# Interface edits in a minibinder against a bacterial nucleotidyltransferase domain

The surface covered by the binder combined an aromatic, lysine-flanked helix with neighboring strand and loop residues. It belonged to a bacterial polymerase beta nucleotidyltransferase domain-containing protein, and the binder was a 91-residue minibinder. No design was made or assayed, so all structures and binding outcomes are computed.

Target sequence: MITDYERNVILQYAKKYNVSSVLLFGSSIEEEGANDIDLGVRGIEKKLFFKFYAELVKHLSKPVDLVDLSRKSLFNDIVEETGVRIYG

Starting binder: MSEEFSKESKEELKAIIRKVIKSLLAALEADGSTSSSTYRSFLYNMADNIDDADDPEEVESIYQALEARVKNPSSRKLEILYYLLKALAER

Predicted complex (target, then binder):
């Protein structure tokens, strides 16, 4: 679960970096101990991905996992199936 | 303390990042957990991007992203391996 502040930071930078959509996905570990923020993104330019990640890490106090969903893989399919869209 | 970038420093940093990514991916292939899958996805994307990175700020962003990702609490062994490989690559 993310706070309103964390959500606003994510949405602000998703807009700045022209991201098409952001999914929040919850692995079982986010419920109990690790305060990781797990995000899947779609429609970001390849060269901007790590700049976007760096901005998130700079402005969020929790560790951030960021996955580029533009590639097809079994893991990305699971993220798409289980994630909650928070932008786009 | 922080390293200033030059053309040669950029290429040295890219080489360090490539070495660390390769070693981390090898270590992660022995681990089939979901956390490992997220980590590998991030590292594969990083490997693809580092070869195309042209300016020092882009390389620095990738380096900072790698360091931040390694410090994720999913595996202390991988964090220790990262710092060892970084130290060896900087010799």
């Amino acid at each position: 679960m993310i706070t309103d502040y964390e959500r606003n930071v994510i949405l602000q930078y998703a807009k700045k970096y022209n991201v098409s959509s952001v999914l929040l996905f919850g692995s079982s570990i986010e419920e109990e101990g690790a305060n990781d923020i797990d995000l899947g993104v779609r429609g970001i330019e390849k060269k901007l991905f790590f700049k976007f990640y760096a901005e998130l890490v700079k402005h969020l106090s929790k560790p951030v996992d960021l996955v580029d969903l533009s590639r097809k893989s079994l893991f990305n399919d699971i993220v798409e199936e289980t994630g909650v869209r928070i932008y786009g | 303390m922080s390293e200033e970038f030059s053309k040669e420093s950029k290429e040295e940093l890219k080489a360090i990042i490539r070495k660390v990514i390769k070693s981390l991916l090898a270590a992660l292939e022995a681990d089939g957990s979901t956390s490992s899958s997220t980590y590998r996805s991030f590292l594969y994307n990083m490997a693809d991007n580092i070869d195309d990175a042209d300016d020092p700020e882009e390389v620095e962003s990738i380096y900072q992203a790698l360091e931040a990702r390694v410090k994720n609490p999913s595996s202390r062994k991988l964090e220790i391996l990262y710092y060892l490989l970084k130290a060896l690559a900087e010799r």

The binder met this surface mainly through its second and third helices. Each mutant carried one binder edit and was compared with the running best, initially the starting design.

## The aromatic patch and its margins

N49I was likely, relative to the running best, detrimental to binding. Binder Asn49, in helix 2, had rested against target Lys46 and Phe50. The isoleucine mutant could not be placed reliably, leaving its contacts unknown.

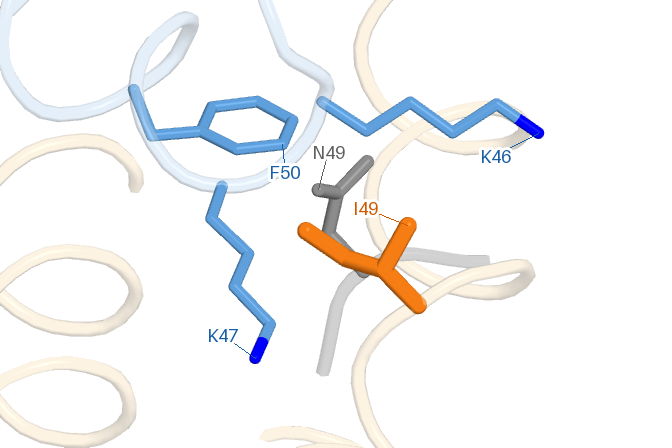
N49I near target Lys46, Lys47 and Phe50, with the old side chain gray, the new one orange and target residues blue. Only one of the repeated predictions is pictured each time, with dashes for its possible hydrogen bonds; only those that persist from model to model count as bonds in the text.

With N49M applied, contact with the target was expected to weaken. This mutant also lacked a dependable pose. Since both branched and flexible hydrophobic replacements fared worse, the site beside target Lys46 may prefer a polar amide.

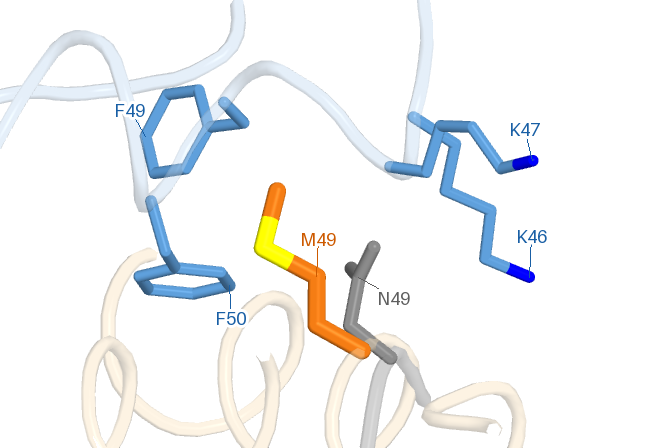
N49M overlaid on the earlier pose, with target Lys46, Lys47, Phe49 and Phe50.

Our model estimated that F42M diminished binding. Binder Phe42, in helix 2, had nestled among target Phe49, Phe50 and Tyr53, whereas the mutant's placement was uncertain. Methionine is also hydrophobic, but its flexible, unbranched chain may have fitted this patch less firmly.

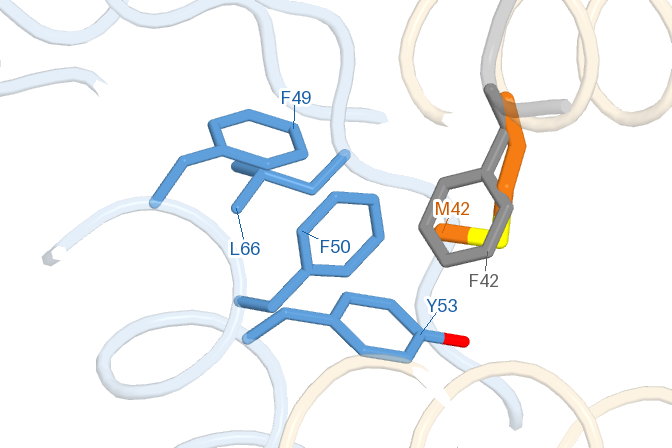
F42M with target Phe49, Phe50, Tyr53 and Leu66.

In our computational screen, A65K was predicted to weaken binding. Binder Ala65, in helix 3, had lain against target Phe50 and Tyr53. No trustworthy complex emerged with lysine, whose long, charged side chain was plausibly hard to accommodate beside those rings.

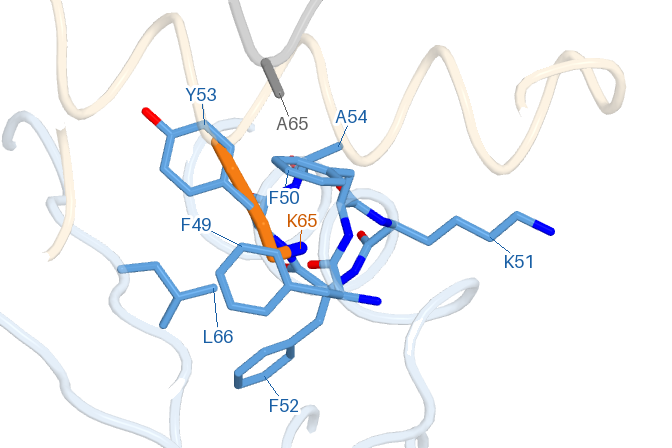
A65K overlaid on the earlier pose, with target residues including Phe50, Tyr53 and Ala54.

## The target strand and adjoining loops

Y44R was a predicted loss for binding. Binder Tyr44, in helix 2, had only grazed target Arg71, and the mutant's binding mode was unresolved. Repulsion between the arginines was possible, although so faint an original contact explained little.

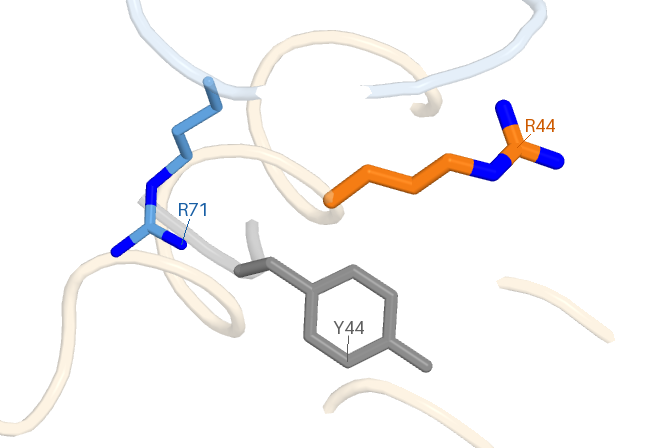
Y44R beside target Arg71.

N72R was computed to be highly favorable for binding. Binder Asn72, in a loop, had merely brushed target Pro63. Arginine lay against that proline, hydrogen-bonded to the target Val64 backbone and formed a salt bridge with target Asp65. Its reach and positive charge appeared well suited to this acidic stretch of strand. Elsewhere, hydrogen bonds appeared from binder Thr38 to target Asp65 and from binder Asn49 to the target Lys46 backbone. N72R was carried forward as the running best.

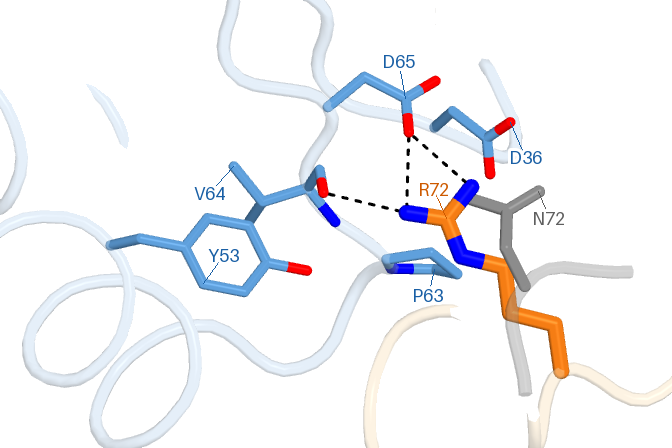
N72R with target Asp36, Tyr53, Pro63, Val64 and Asp65.

## The lysine rim

E58D was likely detrimental to binding relative to the running best. Binder Glu58, in helix 3, had leaned against target Lys47, and the shorter aspartate instead formed a salt bridge with target Lys51. The hydrogen bonds recently gained by binder Thr38 and Asn49 disappeared, which may have outweighed the new ion pair.

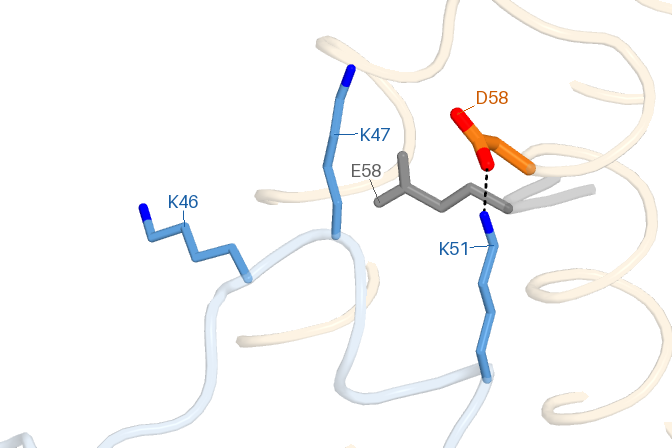
E58D with target Lys46, Lys47 and Lys51.

With E57S applied, contact with the target was expected to persist essentially unchanged. Binder Glu57, in helix 3, had made only marginal contact with target Lys51, to which serine formed a hydrogen bond. Such a bond may add little where water competes for it. The edit was not retained.

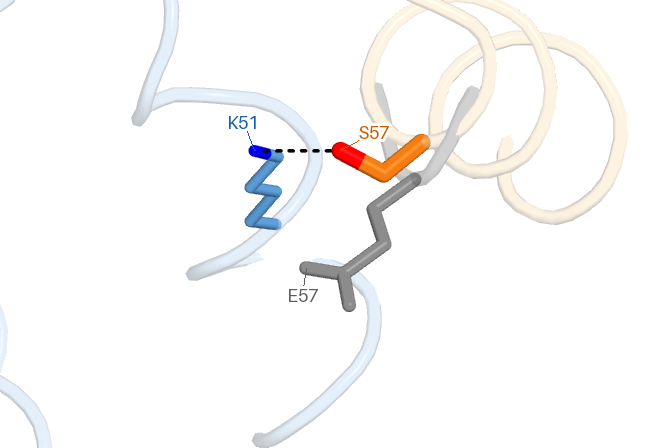
E57S beside target Lys51.

Our model estimated that D55W greatly diminished binding. Binder Asp55, in the loop between helices 2 and 3, had formed a salt bridge with target Lys51. The mutant could not be docked with confidence. Tryptophan removed the complementary charge and added considerable bulk, and either change could have been responsible.

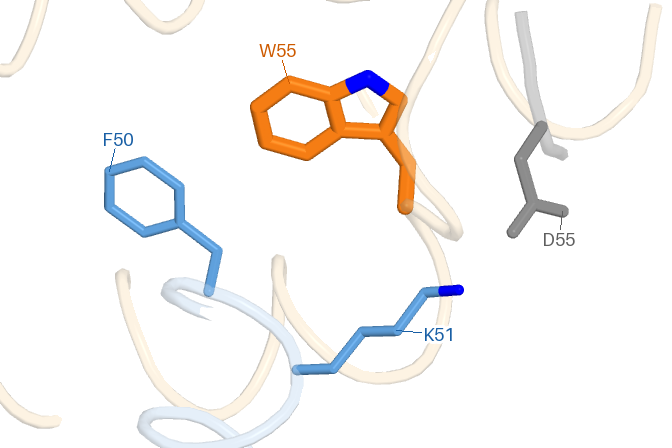
D55W overlaid on the earlier pose, with target Phe50 and Lys51.

## The binding face of helix 2

In our screen, N45R was predicted to weaken binding sharply. Binder Asn45 had contacted target Phe49 and Phe50 while hydrogen-bonding to target Arg71. The mutant yielded no reliable arrangement, perhaps because a long cation crowded the rings and faced another positive charge.

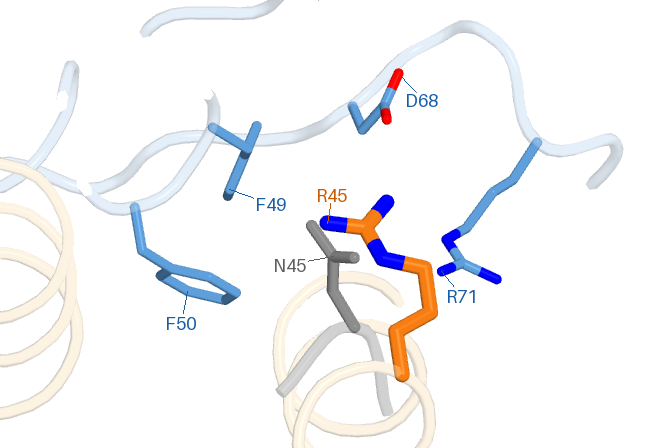
N45R overlaid on the earlier pose, with target Phe49, Phe50, Asp68 and Arg71.

S41F was a large predicted loss for binding. Binder Ser41 had scarcely reached target Val67, while phenylalanine settled against target Ser73 and Phe75. These seemingly reasonable contacts did not explain the result.

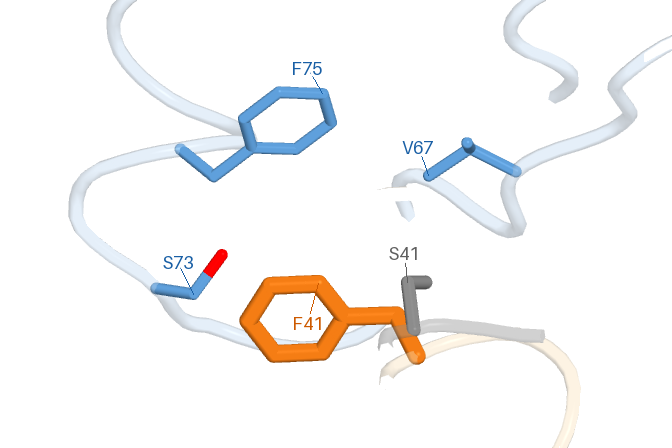
S41F with target Val67, Ser73 and Phe75.

D52Q was computed to be strongly unfavorable for binding. Binder Asp52 had been salt-bridged to target Lys46, and the mutant's pose was uncertain. Glutamine can form hydrogen bonds but is neutral, suggesting that polarity alone could not replace the charge.

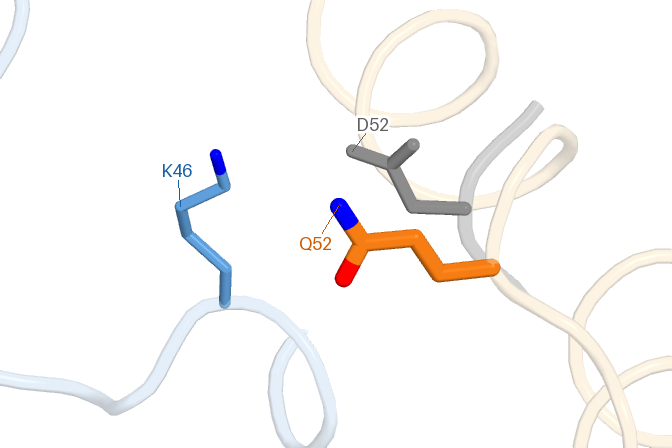
D52Q beside target Lys46.

M46L was likely, relative to the running best, highly detrimental to binding. Binder Met46 had pressed against target Phe50, but no credible complex was obtained with leucine. As both residues are hydrophobic, shape was the likelier cause: methionine may bend around the ring where a branched chain cannot.

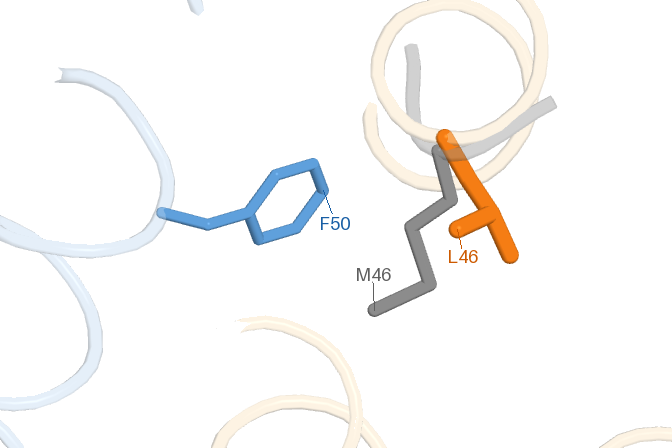
M46L beside target Phe50.

With F42L applied, contact with the target was expected to strengthen. Leucine kept the contacts of binder Phe42 with target Phe50 and Tyr53 but gave up the one with target Phe49. Binder Asn45 also lost touch with target Phe49, while binder Glu57 came to rest against target Lys51.

Compact, branched leucine may have let the helices seat better than the bulkier phenylalanine, while holding its shape better than methionine, which had been tried before N72R was present. F42L joined N72R in the running best.

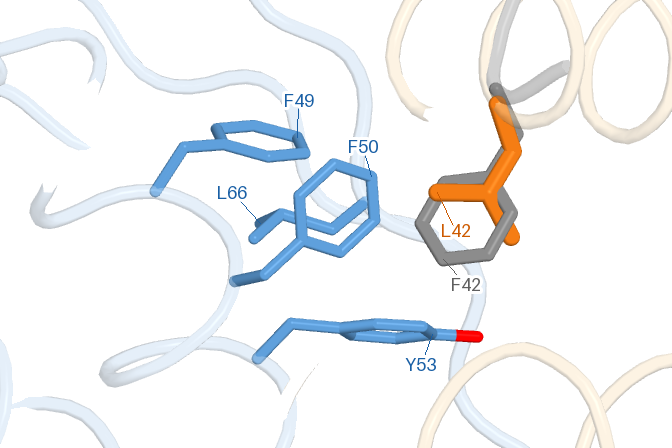
F42L with target Phe49, Phe50, Tyr53 and Leu66.

Our model estimated that D52I severely diminished binding. Isoleucine could not reproduce the salt bridge from binder Asp52 to target Lys46, and the mutant could not be positioned with any certainty. Together with D52Q, this pointed to a need for negative charge here.

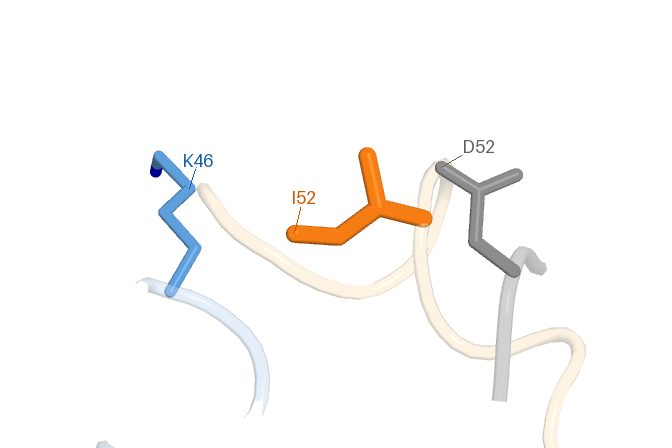
D52I beside target Lys46.

## Helix 3 against the target helix

In our screen, A65V was predicted to weaken binding substantially. Valine preserved the contacts of binder Ala65 with target Phe50 and Tyr53 and also reached target Ala54, and binder Arg69 gained a hydrogen bond to target Tyr53. However, binder Ser37 left target Phe75, and binder Thr38 lost both its contact with target Phe25 and its hydrogen bond to target Asp65.

The extra bulk may have levered the start of helix 2 away from the target. Like A65K, this suggested room for only a small side chain.

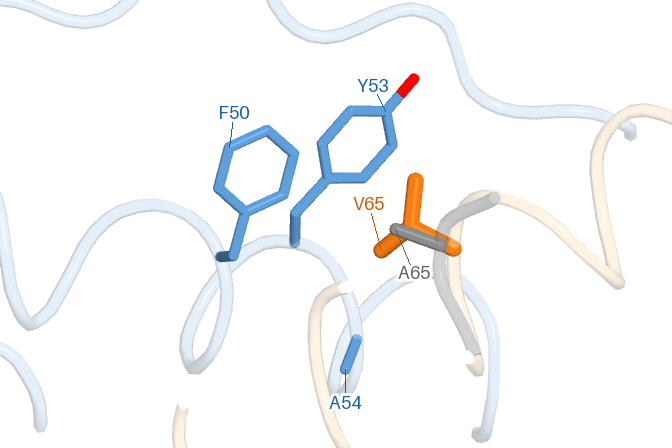
A65V with target Phe50, Tyr53 and Ala54.

## The resulting complex

The overall best design carried N72R and F42L. Its predicted binding was far better than that of the starting design, and its interface was modelled with confidence. In this complex, binder Arg72 formed salt bridges with both target Asp36 and Asp65.

Final binder: MSEEFSKESKEELKAIIRKVIKSLLAALEADGSTSSSTYRSLLYNMADNIDDADDPEEVESIYQALEARVKRPSSRKLEILYYLLKALAER

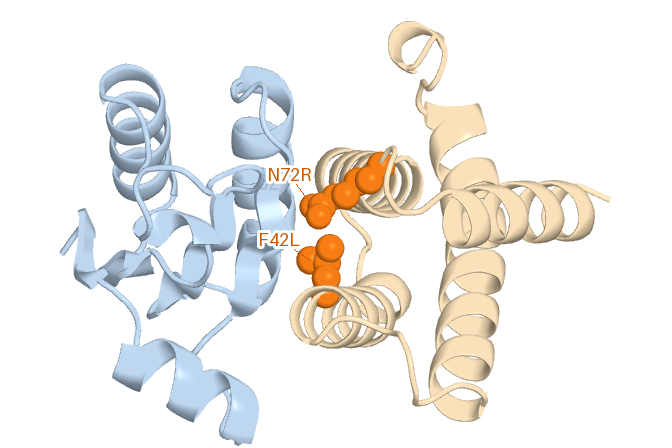
The whole final complex, with the target pale blue, the binder pale orange and the side chains changed by F42L and N72R as orange spheres.

## What the target favored

At the center, the predictions favored closely fitted hydrophobic side chains over target Phe50 and Tyr53: branched leucine at binder position 42, flexible methionine at 46 and small alanine at 65. Beside them, the binder's amides Asn45 and Asn49 combined contact with target Phe50 and hydrogen bonds to target Arg71 and the Lys46 backbone, respectively.

Around this center, the predictions favored complementary charge. The binder's Asp52, Asp55 and Glu58 met the target's Lys46, Lys51 and Lys47, respectively, while binder position 57 accepted serine as well as glutamate. On the acidic side, a long cation at binder position 72 gave the largest predicted gain, near the hydrogen bond from binder Thr38 to target Asp65.

The predictions argued against neutralizing binder Asp52 or Asp55, shortening Glu58, making position 49 hydrophobic, placing arginine at 44 or 45 near target Arg71, and adding bulk at binder positions 41 or 65. New local contacts were not enough by themselves, particularly when established contacts elsewhere were lost.